Fitting a minibinder to protein aardvark

How can a helix grip a surface where greasy side chains sit among amides and charges? This site on protein aardvark, from Anaeramoeba ignava, poses that problem: a binder has to cover nonpolar atoms while leaving polar ones with a partner or with water. All structures here are computed, and their implied effects on binding have not been tested experimentally.

Target sequence: MENKEKEIEKEIKEILKSLQKENEKEISIQKIFEIMKQFPLNETIQETGFLIFKKILDRNEHKEKILKEFENEIETIIKTMNNFPNNESIQFIGCISFGQMKSQNQKKKATDTVIKSMNNFPNNQFIQADGCITLGDVGFRNEKKSK

Starting binder, 94 residues: SDDDDPDSEAAIDEIAAILLNDDLTFEEKVMAAFAALQAYARARGLTSPEVQRQAFIGALVIVRRHDRDQPKEPGAVRRLVRRGVREFKRAIRQ

The two are predicted to dock like this:
């Protein structure tokens, strides 16, 4: 692993630790997305970034503003999920984020990724619930009749 | 032939009351709504593990939508719950 990449891994992990200790800390969502874009194939960086997003969403503070920032970066969220289809935390947090977004135009972009996530993790109740919310919001009739 | 059966209406009333109870956390609302959907299914003889999964998924959907949209009026909350219960009933039909 490159020294720069290892330093960035440590940096983003420290950000997550600080949020776990002080839930009210202000964190730049754009900074996290910038880090993720630099290392799109580093699973640790991507998963840690998503864990940070989950913590921020759980605060309920300024949630509408936060979700708008996620909508603006939806391509990055989708790309991360597509790069790590077997990482349950990444899929779970992606689906939870989509389920809470209100913009139908942005959500439509996530349709195929959500379907894949639900198919990969049929027993993850959070993926199923927020996936169903997302698909319902965009008006798709994707009834799960696997046979 | 919609879902106006007494068990369905009772579940809707119970879950709407759960959502309007501001003393409950998100997780407490999910678990209480889960229990309400389980009770509805059990009254109809439906107790399989798949029905239990669908009850939890249904509870999550209902509570997440309520948390996201934040309807305050009891009528709006009830309509939201009715949609979710209808979706649950479709998911557990044999």

The binder lays its third helix across the target's F126, A129 and I133, with Q125, D130 and D137 nearby. Each trial alters the working design, the best so far.

What do F56V and R64G do in trial 1? The binder's F56 rests on the target's Q125, while R64 touches Q100 and I133 and forms a salt bridge with D130.

Result: Predicted binding is much weaker, and the binder finds no reliable placement. Losing the ring, losing the charge or loosening the helix with glycine could each contribute.

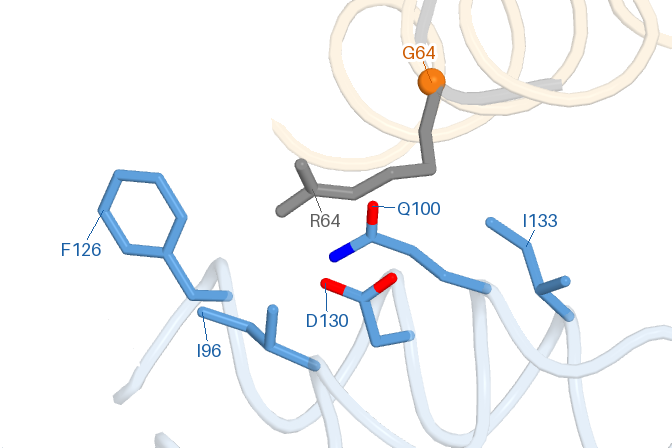
R64G, with the variant laid onto the earlier pose near target I96, Q100, F126, D130 and I133; the old side chain is gray, the new orange and the target blue. Here and below, any dashes link polar atoms that lie close in one sampled model; some don't hold up in repeat predictions, and the text doesn't count them.

How do M31Q and L60V fare in trial 2? M31, in the binder's second helix, has no steady target contact; L60 lies against the target's F126 and A129.

Result: The pair is expected to enhance affinity and joins the working design. V60 keeps those contacts, Q31 stays off the interface, and the binder's F56 and R64 now reach the target's F126 and I96, respectively. Shorter valine may let the helix settle closer, though neither change is tested alone.

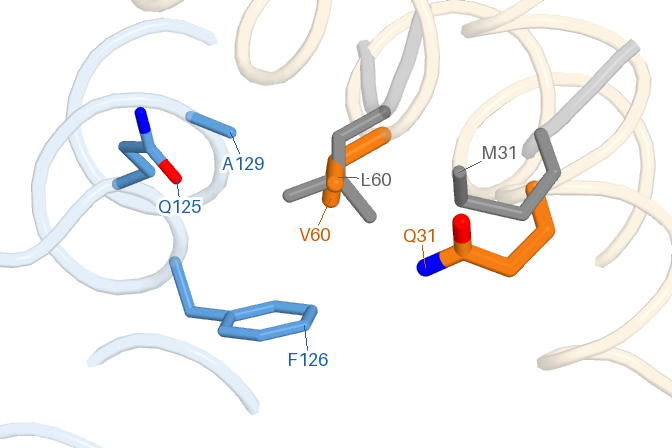
L60V and M31Q, with target Q125, F126 and A129.

What happens with R68S in trial 3? The binder's R68 hydrogen-bonds to the backbone of target G99, touches Q100 and pairs with D137, despite the positive K107 nearby.

Result: Predicted binding is weaker. S68 only grazes the target's K102, the binder shifts, and its R53 loses a hydrogen bond to the target's P122. Serine is probably too short to reach arginine's partners.

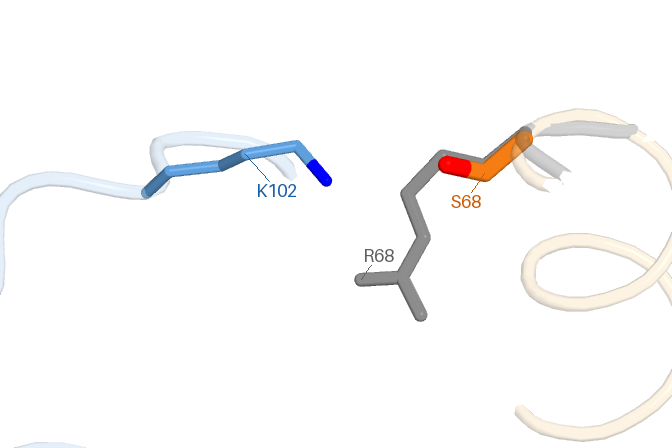
R68S beside target K102, with the old binder laid onto the new pose.

Trial 4 asks: what about R53F with F56Y? The binder's R53 bonds to the backbone of P122, in a target loop, and touches Q125; F56 meets Q125 and F126.

Result: Expected affinity falls sharply, with no dependable pose. Phenylalanine's side chain cannot donate a hydrogen bond, but the added hydroxyl at 56 may also matter.

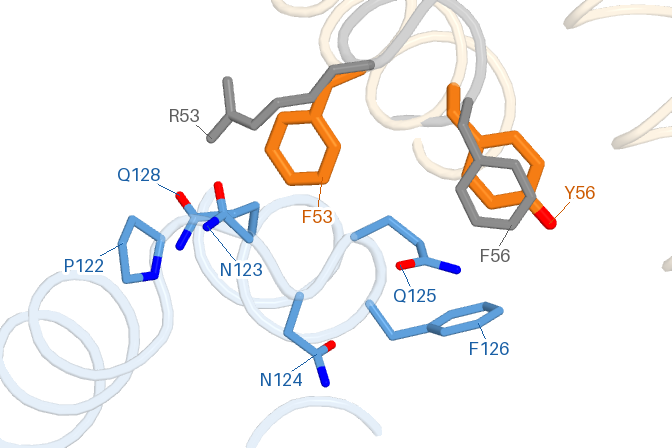
R53F and F56Y, with target P122 through F126 and Q128.

Where do F56A and I57L lead in trial 5? The binder's F56 covers the target's Q125 and F126, and I57 sits against Q125, Q128 and A129.

Result: These changes are expected to reduce affinity greatly, leaving the binder's position uncertain. Alanine gives up surface and leucine branches differently, so either could spoil the fit.

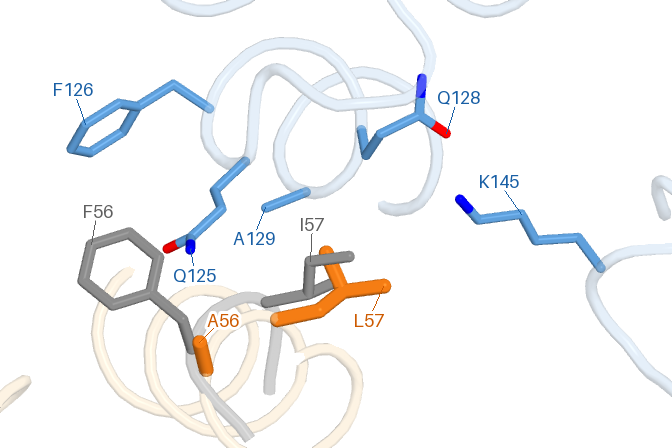
I57L and F56A, with target Q125, F126, Q128, A129 and K145.

What follows from L19V, F34E and A59G in trial 6? These residues lie in the binder's first, second and third helices, and none steadily touches the target.

Result: Predicted binding is stronger, and the set is kept. The new residues also make no steady contact. R83, in the binder's fourth helix, gains a salt bridge to target D137, while binder D67 loses its bridge to K63, R53 leaves Q125 and R64 leaves I96. The contacts do not clearly explain the gain.

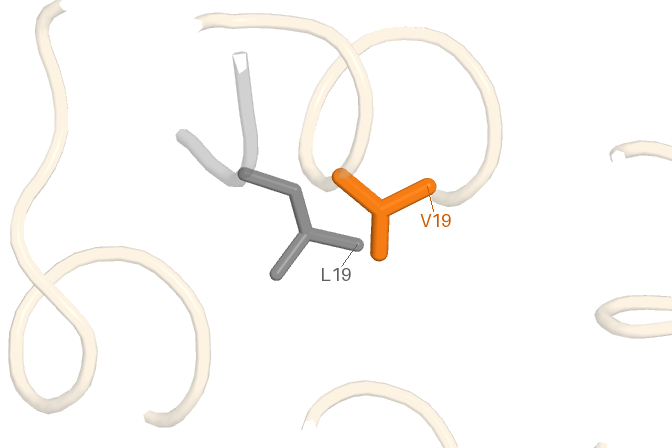
L19V, with no target residue close enough to draw.

How does trial 7 go, with F56V, V61A and R83T? The binder's F56 touches target Q125 and F126, V61 touches A129 and I133, and R83 bonds to D137 and the G136 backbone.

Result: Modelled binding weakens greatly. The pose shifts, V56 retains only Q125, A61 only A129, and T83 has no steady partner. Lost nonpolar coverage and lost polar bonds are both plausible causes.

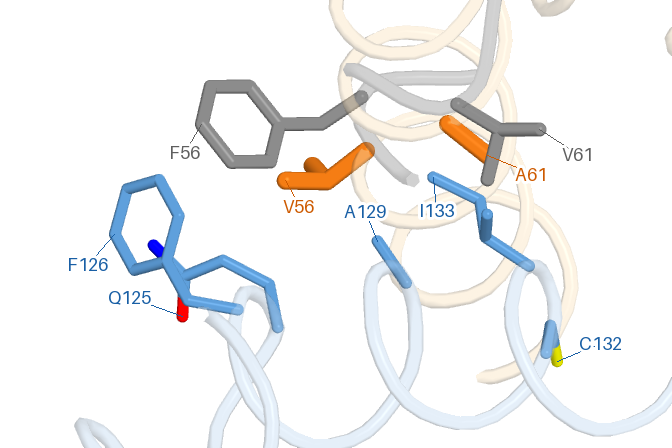
V61A and F56V, with target Q125, F126, A129, C132 and I133.

What does R68K do in trial 8? The binder's arginine still links the target's G99 backbone, Q100 and D137.

Result: Predicted affinity drops steeply, and no trustworthy pose emerges. Lysine preserves the charge, so, taken with serine, this suggests a need for arginine's reach and its broad, hydrogen-bonding tip.

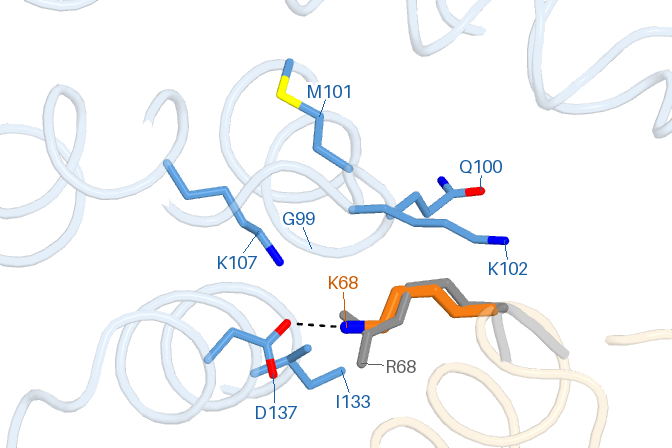
R68K, with target G99 through K102, K107, I133 and D137.

And F56R, in trial 9? The binder's phenylalanine lies against the target's Q125 and F126.

Result: The change is expected to enhance affinity and enters the working design. R56 touches just Q125; as the pose shifts, the binder's V60 also reaches Q125 and R83 loses its bridge to D137. A long side chain with a polar end may suit this exposed glutamine better than a ring.

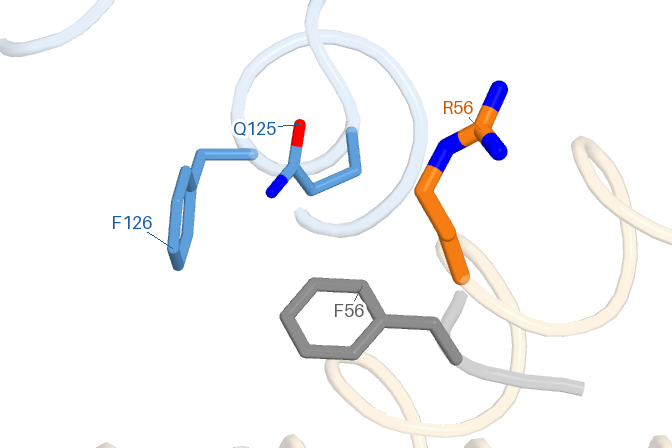
F56R, with target Q125 and F126.

What comes of R53P in trial 10? The binder's R53 hydrogen-bonds to the target's P122 backbone.

Result: Predicted binding is far weaker. P53 makes no steady contact. Proline cannot donate the bond and may also distort the helix.

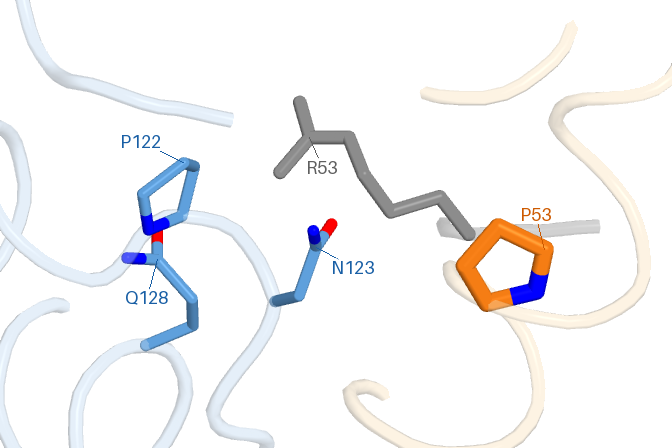
R53P, with target P122, N123 and Q128.

How does R53K compare in trial 11? It replaces the same binder arginine, bonded to target P122.

Result: Expected affinity is about the same, and the working design keeps arginine. K53 preserves the hydrogen bond, suggesting that either long, positive donor will serve.

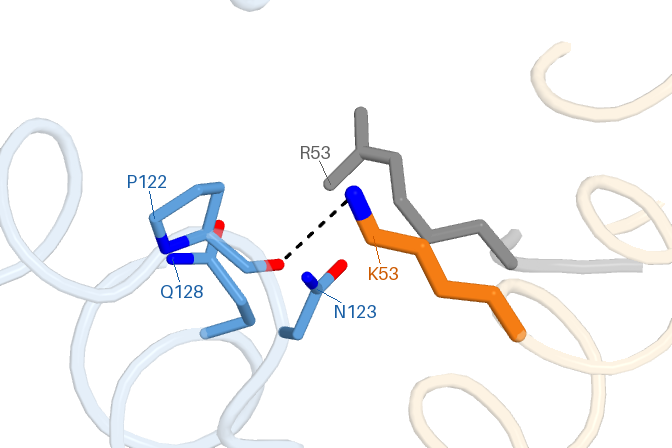
R53K, with target P122, N123 and Q128.

What do F26A and R65Y bring in trial 12? F26, in the binder's second helix, just brushes target F126, while R65 leans on I133.

Result: The pair is expected to reduce affinity sharply. A26 loses its contact, Y65 still meets I133, and the binder's R68 leaves Q100. These modest differences hardly explain the drop; removing F26 might also disturb the binder's own packing.

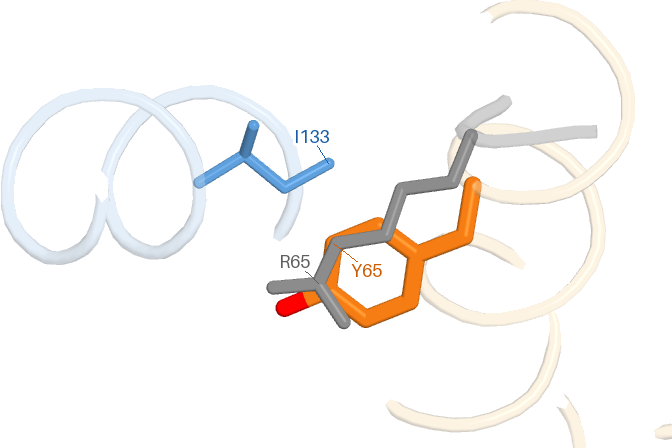
R65Y beside target I133.

What is the effect of V61Y in trial 13? The binder's valine nestles against the target's A129 and I133.

Result: Modelled binding is much weaker. Y61 touches C132 and I133 but no longer A129. The ring is probably too bulky for valine's place.

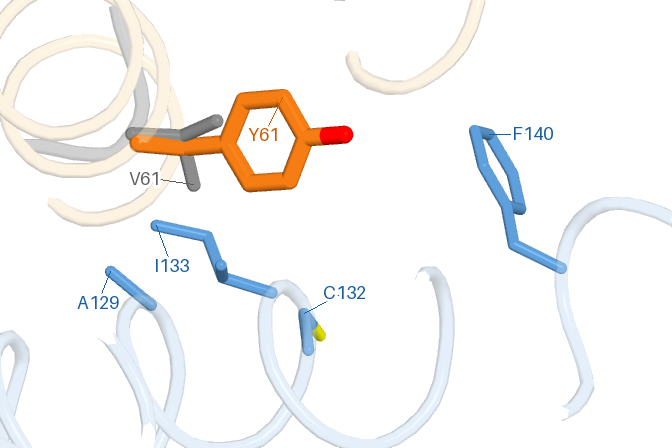
V61Y, with target A129, C132, I133 and F140.

How do F26I, V60A and R64L play out in trial 14? The binder's F26 skims target F126, V60 spans Q125, F126 and A129, and R64 touches I133 and pairs with D130.

Result: Predicted binding is weaker. I26 has no steady contact, A60 keeps only Q125, and L64 meets F126 instead. The binder's R56 gains a backbone hydrogen bond with Q125, but I57 leaves Q125 and A129. Thinner packing and the missing salt bridge may share the blame.

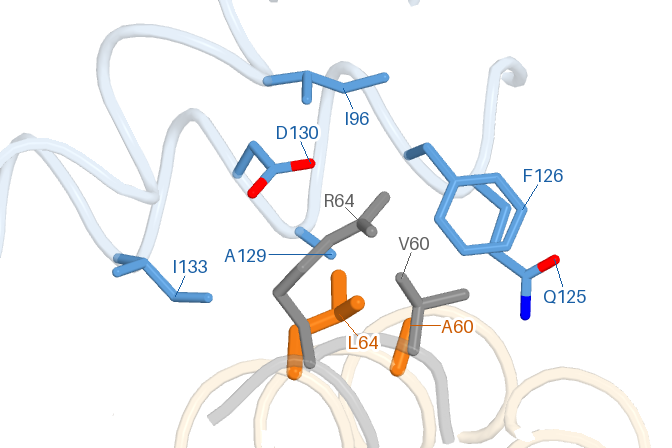
R64L and V60A, with target I96, Q125, F126, A129, D130 and I133.

What about R53Y, V61L and R64H in trial 15? The binder's R53 bonds to target P122, V61 contacts A129 and I133, and R64 bridges to D130 beside I133.

Result: Expected affinity is far lower, and the complex cannot be modelled with confidence. Altered polar partners and extra bulk at 61 could all contribute.

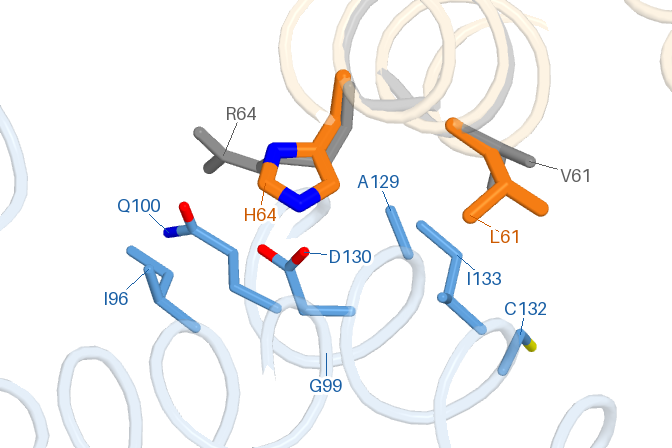
R64H and V61L, with the variant laid onto the earlier pose near target I96, G99, Q100, A129, D130, C132 and I133.

The best design comes from trial 9 and carries L19V, M31Q, F34E, F56R, A59G and L60V. Its interface is modelled confidently, and its predicted binding is much stronger than at the start.

Final binder: SDDDDPDSEAAIDEIAAIVLNDDLTFEEKVQAAEAALQAYARARGLTSPEVQRQARIGGVVIVRRHDRDQPKEPGAVRRLVRRGVREFKRAIRQ

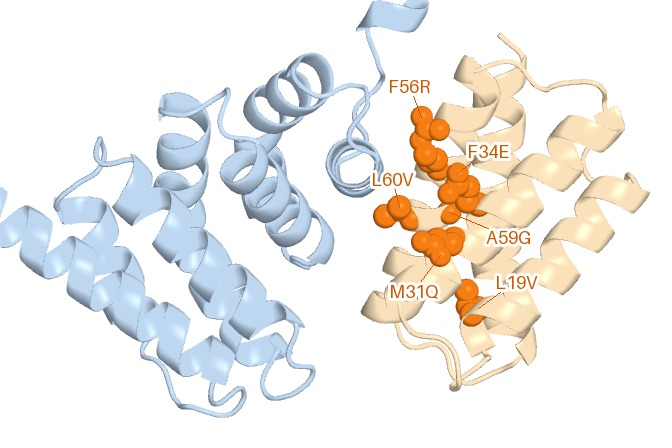
The final complex, with the target pale blue, the binder pale orange and side chains that differ from the start as orange spheres.

For this target, the predictions favor a helix with a compact nonpolar center: binder I57, V60 and V61 over the target's A129, flanked by Q125, F126 and I133. Around it they favor long, positive side chains: arginine or lysine at 53 for the P122 backbone, arginine at 56 beside Q125, and arginine at 68 for G99 and D137. Keeping R64 paired with D130 and R65 against I133 also looks prudent, though both were changed only alongside other residues. The clearest things to avoid are proline at 53, tyrosine at 61, and serine or even lysine at 68.